Target, an HAD-IB family hydrolase from Paracoccaceae: MPDIRPAPSLAVFDVDETLIECKSMFSFLEFAFREVAGDTGGAQAYRAALYELQTARETEPREVVNRLFYRNFSRWSLDQLAELSQEWFARSKARSFYVPEVLNRFRQHQAQGHETVLLSGSANFIVAPIADDLGATGILAIALKRLPDGTTDGQIEGIQTIGEGKAAALRNLIQARGPYVRTFGYGDHQSDLPFLAICDEAYCAHPADRPAPEWAEAIQSFPIHGQASTAGSITA

Starting nanobody, numbered sequentially along the chain: QVQLQESGGGLVQPGGSLRLSCAASGTNIRLIEMGWYRQAPGKERELVASIGSGGGTKYAESVEGRFTISRDNVKNTLYLQMNSLKPEDTAMYYCRDGFFDSWGQGTQVTVSS

Predicted starting complex, target first:
Amino acid sequence: MPDIRPAPSLAVFDVDETLIECKSMFSFLEFAFREVAGDTGGAQAYRAALYELQTARETEPREVVNRLFYRNFSRWSLDQLAELSQEWFARSKARSFYVPEVLNRFRQHQAQGHETVLLSGSANFIVAPIADDLGATGILAIALKRLPDGTTDGQIEGIQTIGEGKAAALRNLIQARGPYVRTFGYGDHQSDLPFLAICDEAYCAHPADRPAPEWAEAIQSFPIHGQASTAGSITA
Amino acid sequence: QVQLQESGGGLVQPGGSLRLSCAASGTNIRLIEMGWYRQAPGKERELVASIGSGGGTKYAESVEGRFTISRDNVKNTLYLQMNSLKPEDTAMYYCRDGFFDSWGQGTQVTVSS
């Protein structure tokens, strides 16, 4: 007698401003700098880094600015960054961290036995505590090059998971672990459209007090109780 | 603001030992690369030893096996233990914070008969 079971379903979640309320890579960078130099010195270093990225964004595409962002971790131990990320997450979770509507949807997918994957332009070590807390099935995020002494030079290794890179990473996952009977995608930004277009059902998380953005016309609206846009947004 | 204050220099005979200290404030030395550099009169400043955020150490070839870099993360203080000192080790020794590229004012080490 053949064992006939339905193929699994997959839910893929963008992290920043979709599953969580902040931009994790920037929130973490500020935290790390404050751990090095205290509140005043760390805040000043963080503002200087933001200014350089904002300036670069005037002439460079998102992909270049995202690579430039990760150079801020040059000469850091990757093991220490992972430890700092655990502390960053613990402090972040003590506040309003998850977007409640998206978290509820994430839990619904888990209750149905769906695989749940976090997809992010943030580094693996930043996303890892979030994935562990949620019990996510997997992570598709940025890997930084590990040097022989255990530090990084901030180079991205492998797929840069932003824009088309998110779609490439998702296609690779589906090819390696599929087939899936149904795929669900959740994102909040036009740069998510490439990976959302792969999914059978695609959702745009957007503040309930605003209309769905025009770029999301062909995908489903997912209203959330959003905060006002974050000040100093660096949309790389 | 980062402040680095070196101490422990002095006059010592060849074969002797000294321990340099660098008390740091305004930076958490556990999380960053720290280093000892030295500059003899008429020469360029050169790396003597460094310790990375993960604890990995590097030494100039001329001091390897004789000098040991370490840190006390509770006291936020960097050390250089210098053994088997030679006249060639005579220099001003500087502590450096690799994150802000800050320097201390230096401490003089003089190795002379």

All structures and binding effects described here come from computation, not measurement.

Round 1. If the binder carried N28->Y/G98->E, would its binding to the target get stronger? N28 in CDR1 hydrogen-bonds to the backbone of target E35 and V36 and rests against V36. The backbone of G98 in CDR3 hydrogen-bonds to target R75.

Prediction: No, it would weaken sharply. The variant cannot be placed reliably on the target, so contacts offer no explanation. The starting nanobody remains the working design.

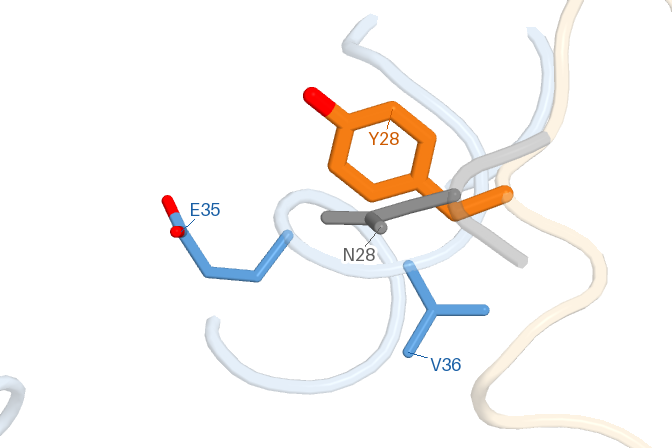
N28->Y beside target E35 and V36, with the old side chain gray, the new one orange and target residues blue. Throughout, dashed lines are the polar contacts of just the one model drawn; a bond that most other predictions lack is treated as absent in the text.

Round 2. Can I order T27->L without worrying about losing binding? T27 in CDR1 only grazes target V36.

Prediction: Yes, binding should improve greatly. L27 lightly touches target V36 and A37. Elsewhere, binder F100 gains contact with target A45, while binder N28 loses its hydrogen bond to target E35. Leucine may help the loops settle on this nonpolar patch, though its own slight contacts hardly explain the gain. L27 joins the working design.

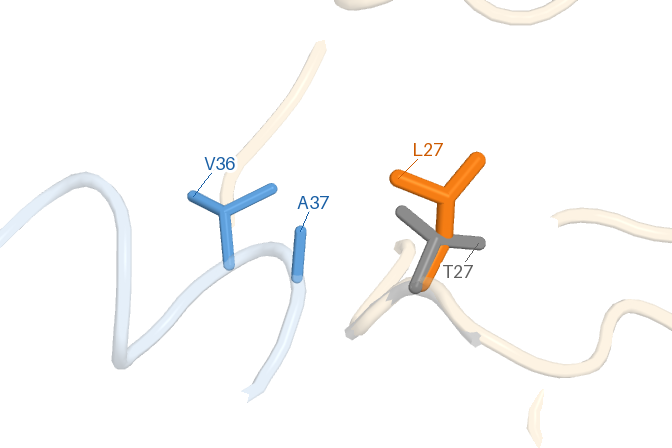
T27->L beside target V36 and A37.

Round 3. Does the binder bind the target better with L27->P? L27 sits at the edge of target V36 and A37.

Prediction: No, much worse, and no dependable pose emerges. Proline restricts the backbone and removes its amide hydrogen, which may distort CDR1 next to N28. L27 stays.

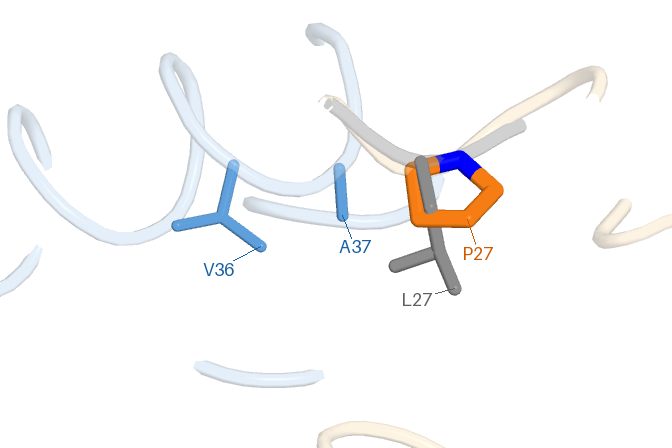
L27->P beside target V36 and A37.

Round 4. Is the L31->Y/S53->P variant a poorer binder of the target than the working design? L31 in CDR1 lies against target E35 and V36. S53 in CDR2 hydrogen-bonds to target Q80 and the backbone of target S77.

Prediction: No, it is a better binder. Y31 keeps the leucine's contacts and also reaches target Q80 and L84. P53 trades the hydrogen bonds for close contact with target S77 and T151, while binder I32 loses contact with target V36. The broader surface covered by the two rings may outweigh these losses, though neither edit can be credited alone. Both are carried forward.

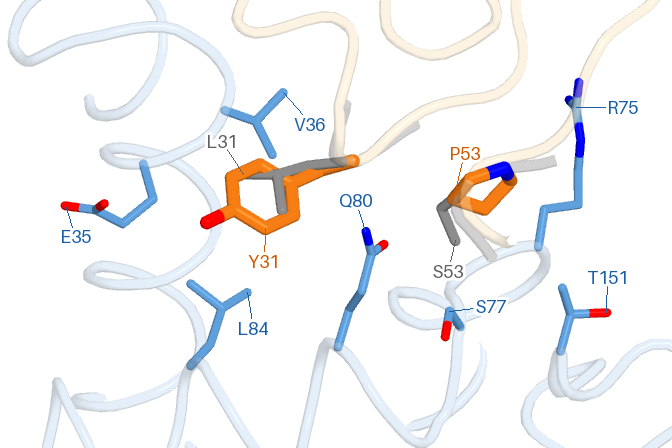
L31->Y/S53->P among target E35, V36, S77, Q80, L84 and T151.

Round 5. If the binder carried G54->A/G98->R, would its binding to the target get stronger? G54 in CDR2 has no stable target contact, and G98 now only brushes target R75.

Prediction: Yes, it would get stronger. A54 grazes target S77, D149 and T151, R98 lies against target R75, and binder P53 gains contact with target W76. Two nearby positive charges would normally repel, but arginines can stack, and the salt bridge from binder E33 to target R75 may soften the cost. Replacing glycines may also steady the loops. Both edits enter the working design, their separate contributions unknown.

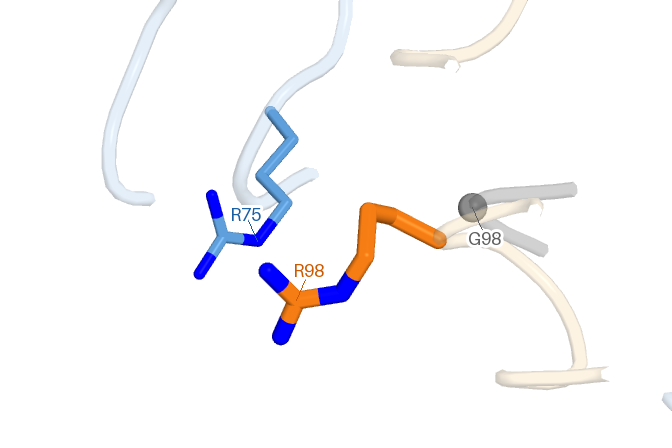
G98->R beside target R75.

Round 6. Can I order L27->V/E33->W without worrying about losing binding? L27 skims target V36, and E33 in CDR1 forms a salt bridge with target R75.

Prediction: No, binding likely drops steeply. V27 grazes target V36 and A37, while W33 rests on target R75 and hydrogen-bonds to its backbone. The salt bridge is gone, binder R98 no longer lies against target R75, and binder P53 loses target T151. Removing the acid near two arginines is a plausible cause, though shortening L27 may contribute. Neither edit is kept.

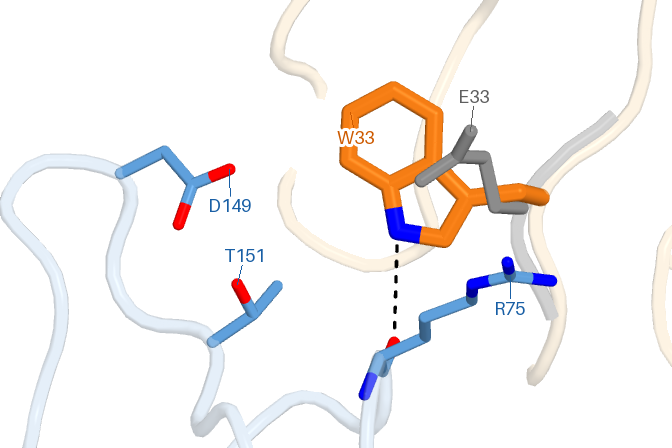
E33->W with target R75, D149 and T151.

Round 7. Does the binder bind the target better with Y31->H/I32->L? Y31 spans target E35, V36, Q80 and L84, and its CDR1 neighbor I32 is back in contact with target V36.

Prediction: No, far worse, with no trustworthy placement on the target. Histidine is smaller and more polar than tyrosine, and leucine branches differently from isoleucine, so either might spoil the fit around target V36. The working design is unchanged.

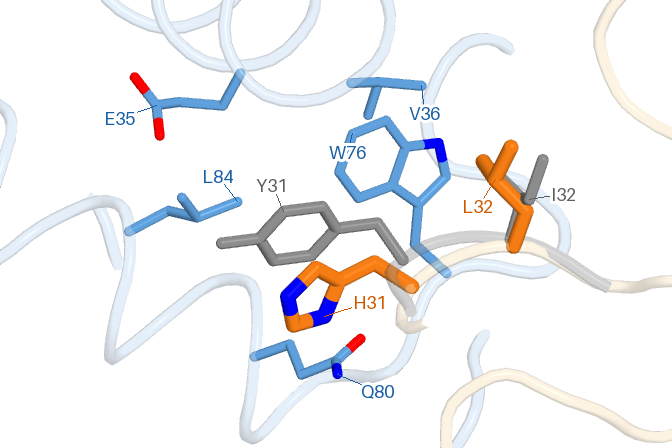
Y31->H/I32->L laid onto the earlier design's pose, near target E35, V36, Q80 and L84.

Round 8. Is the P53->S/R98->V variant a poorer binder of the target than the working design? P53 nestles against target W76, S77 and T151, and R98 lies along target R75.

Prediction: Yes, a much poorer binder. S53 hydrogen-bonds to the backbone of target R75 and S77, V98 still touches target R75, and binder A54 gains target G150. New hydrogen bonds and relief from like charges apparently do not make up for losing the proline ring and the long arginine. Both edits are dropped.

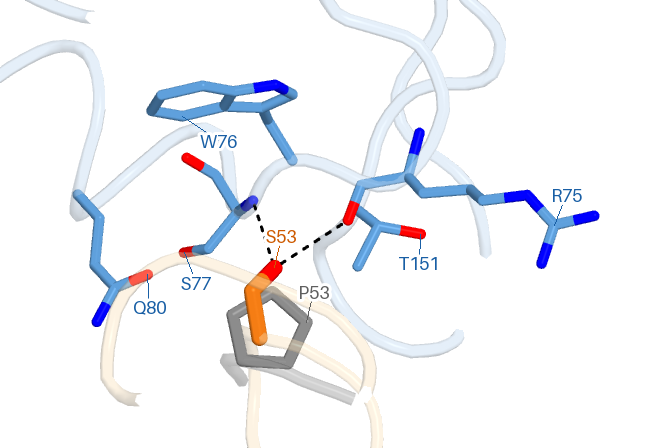
P53->S among target R75, W76, S77 and T151.

Round 9. If the binder carried Y31->F/A54->G, would its binding to the target get stronger? Y31 covers target E35, V36, Q80 and L84, while A54 lightly meets target S77, D149 and T151.

Prediction: No, it would weaken instead. F31 touches the same four residues, but G54 makes no lasting contact. The loss could reflect the missing tyrosine hydroxyl, the missing alanine methyl or a looser CDR2. Y31 and A54 stay.

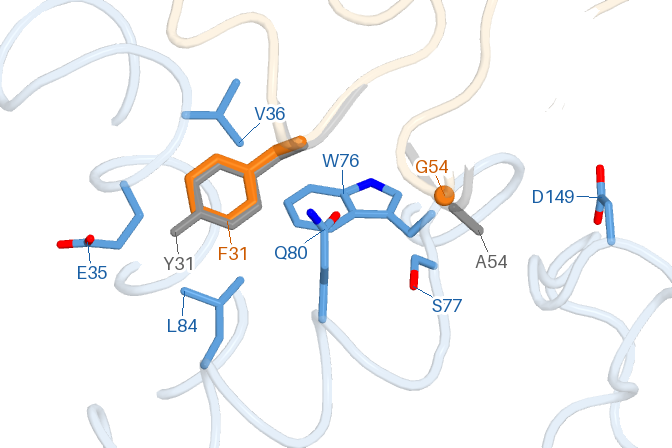
Y31->F/A54->G with target E35, V36, S77, Q80, L84 and D149.

Round 10. Can I order Y31->W/R98->Q without worrying about losing binding? Y31 sits between target E35 and V36 and target Q80 and L84, and R98 leans on target R75.

Prediction: No, binding likely falls a long way, and the pose becomes uncertain. Tryptophan may be too bulky for the tyrosine's space, or glutamine may cover target R75 less well. Neither edit is carried forward.

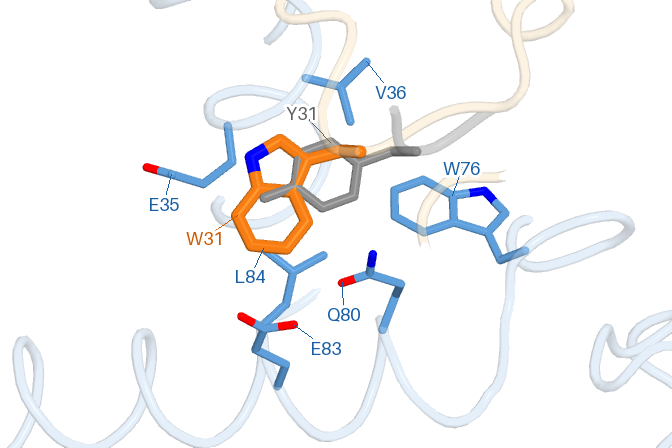
Y31->W near target E35, V36, Q80 and L84.

Round 11. Does the binder bind the target better with G26->A/I32->S? G26 in CDR1 brushes target V36 and A37, and I32 presses against target V36.

Prediction: No, much worse. A26 grazes only target A37, and S32 has no stable contact. Binder Y31 gains target W76 but loses E35, and binder F99 loses target A45. A small polar serine probably leaves target V36 less well covered, although alanine could also strain the loop. The working design stands.

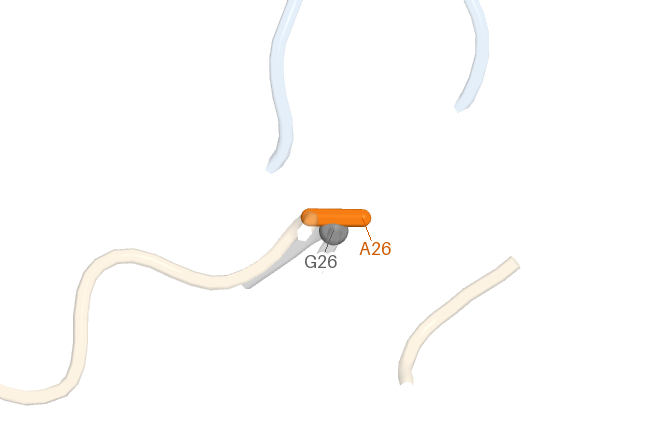
G26->A, with no target residue close enough to be drawn.

Round 12. Is the Y31->N/I32->T variant a poorer binder of the target than the working design? Both original residues touch target V36, and Y31 also meets target E35, Q80 and L84.

Prediction: Yes, a far poorer binder, without a reliable bound arrangement. Both replacements are smaller and more polar, which probably suits the nonpolar target V36 and L84 badly. Y31 and I32 remain.

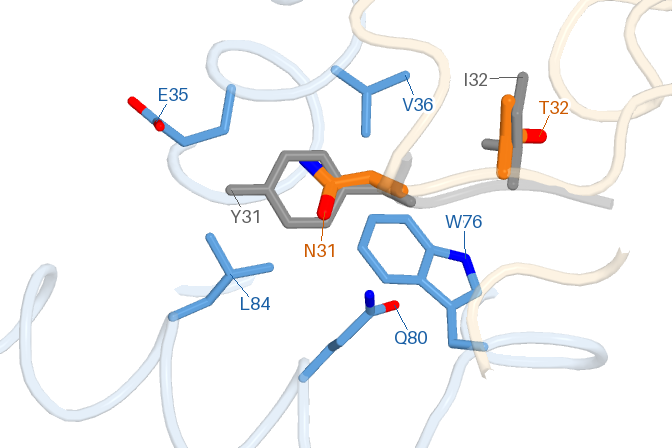
Y31->N/I32->T near target E35, V36, Q80 and L84.

Round 13. If the binder carried R98->Y/F99->L, would its binding to the target get stronger? R98 touches target R75, and F99 in CDR3 sits among target F33, V36, A45 and W76.

Prediction: No, it would weaken greatly. Y98 still rests on target R75, but L99 retains only target V36, and binder Y31 loses target E35. Leucine seems too small to fill this partly aromatic site, though the edit at 98 may share the blame. Neither is adopted.

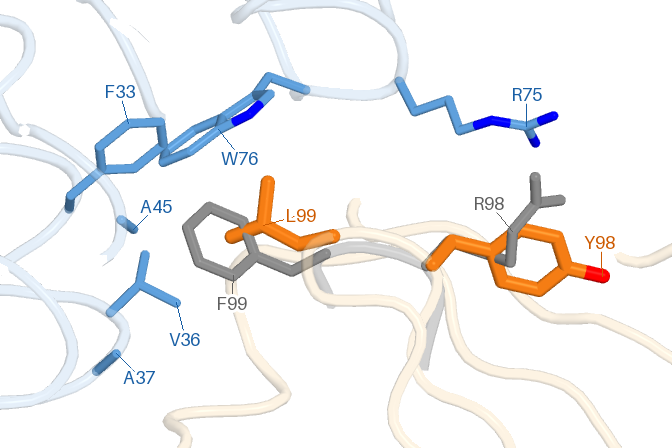
R98->Y/F99->L among target F33, V36, A45, R75 and W76.

Round 14. Can I order R30->Q/Y31->F without worrying about losing binding? R30 in CDR1 forms a salt bridge with target E83, and its backbone hydrogen-bonds to target Q80. Y31 contacts target E35, V36, Q80 and L84.

Prediction: No, binding likely drops sharply. F31 preserves the ring's contacts and Q30 keeps the backbone bond, but the salt bridge disappears. The fall is larger than in round 9, which also included F31, hinting that the charge at 30 matters. Both edits are set aside.

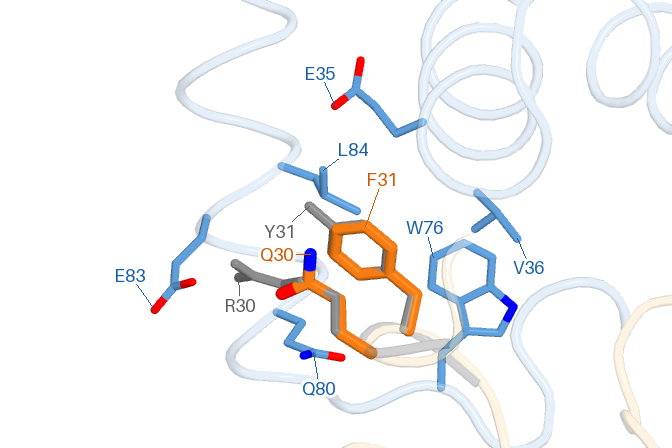
R30->Q/Y31->F with target E35, V36, Q80, E83 and L84.

Round 15. Does the binder bind the target better with L27->T/P53->S? L27 grazes target V36, and P53 fits against target W76, S77 and T151.

Prediction: No, far worse. T27 brushes target V36 and A37. S53 touches target W76 and hydrogen-bonds to the backbone of target R75 and S77, but misses T151. Undoing the leucine that helped in round 2 probably costs binding, and losing the rigid proline may add to that. L27 and P53 stay.

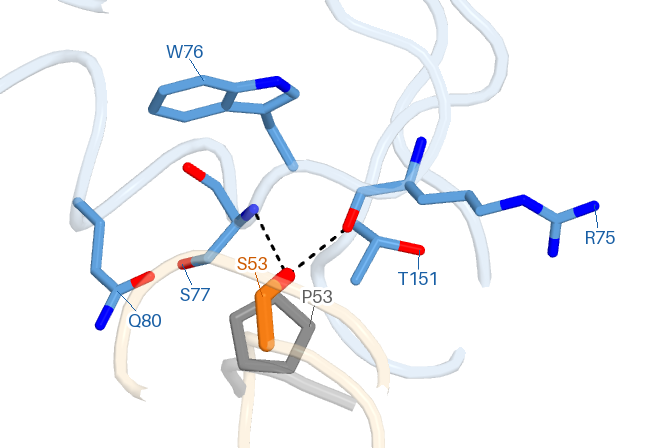
P53->S beside target R75, W76, S77 and T151.

Round 16. Is the E33->D variant a poorer binder of the target than the working design? Binder E33 makes a salt bridge with target R75.

Prediction: Yes, a poorer binder. D33 keeps the salt bridge and also presses against target R75, so no lost contact explains the result. The shorter acid may hold the charge pair in a less comfortable geometry. E33 is retained.

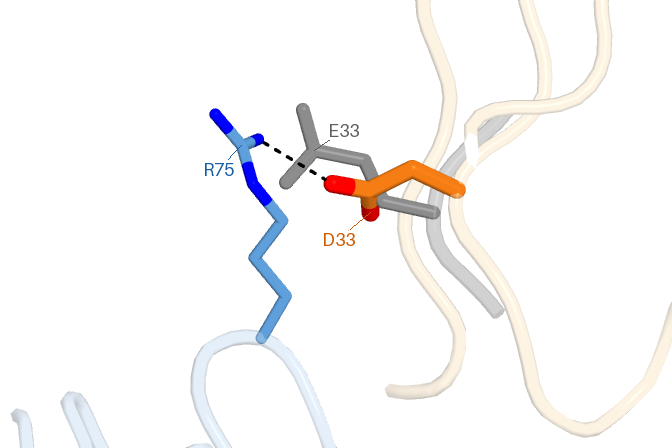
E33->D beside target R75.

Round 17. If the binder carried Y31->I/F100->H, would its binding to the target get stronger? Y31 reaches across target E35, V36, Q80 and L84, and F100 in CDR3 covers target A37 and A45.

Prediction: No, it would weaken greatly, and no convincing pose is found. Isoleucine lacks the tyrosine's reach, and histidine brings polarity to two alanines, so either could be responsible. Neither edit is kept.

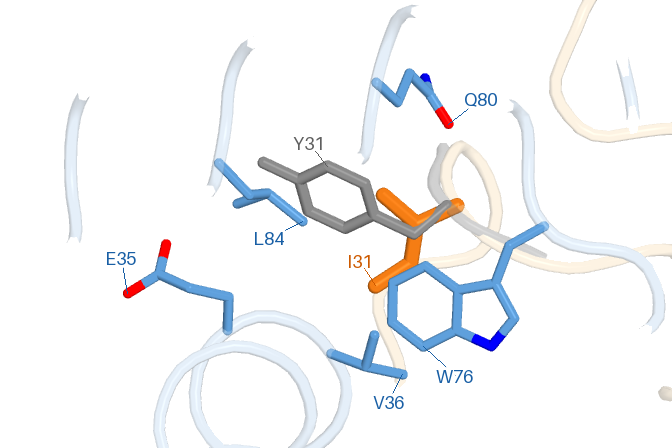
Y31->I laid onto the earlier design's pose, near target E35, V36, Q80 and L84.

The best design overall is the working design from round 5, carrying T27->L/L31->Y/S53->P/G54->A/G98->R. It is predicted to bind far better than the starting nanobody, with a confidently modelled interface.

Final sequence: QVQLQESGGGLVQPGGSLRLSCAASGLNIRYIEMGWYRQAPGKERELVASIGPAGGTKYAESVEGRFTISRDNVKNTLYLQMNSLKPEDTAMYYCRDRFFDSWGQGTQVTVSS

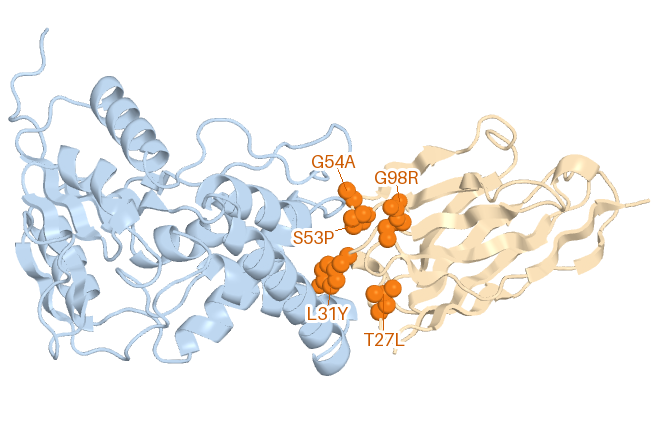
The final complex, with the target pale blue, the binder pale orange and side chains that differ from the start as orange spheres.

What does this target want from a binder? The predictions favor broad, largely nonpolar coverage around target V36. Binder N28 pairs backbones with that valine, I32 lies against it, and Y31 extends from it to target Q80 and L84. They favor phenylalanines at binder 99 and 100, the first among target F33, V36, A45 and W76, the second over target A37 and A45. Leucine is preferred at binder 27 despite its slight contact.

Around that core, the predictions favor a positive R30 opposite target E83 and an acid opposite target R75, with glutamate preferred to aspartate at binder 33. Binder R98 is accommodated beside target R75 despite the shared charge. In CDR2, they favor a compact P53 against target W76, S77 and T151, followed by A54.

The predictions argue against proline at binder 27, smaller or more polar residues at 31, 32, 99 and 100, tryptophan at 31, and giving up either salt bridge. Only the preferences at 27 and for glutamate over aspartate rest on single edits; the others are inferred from paired edits and modelled contacts.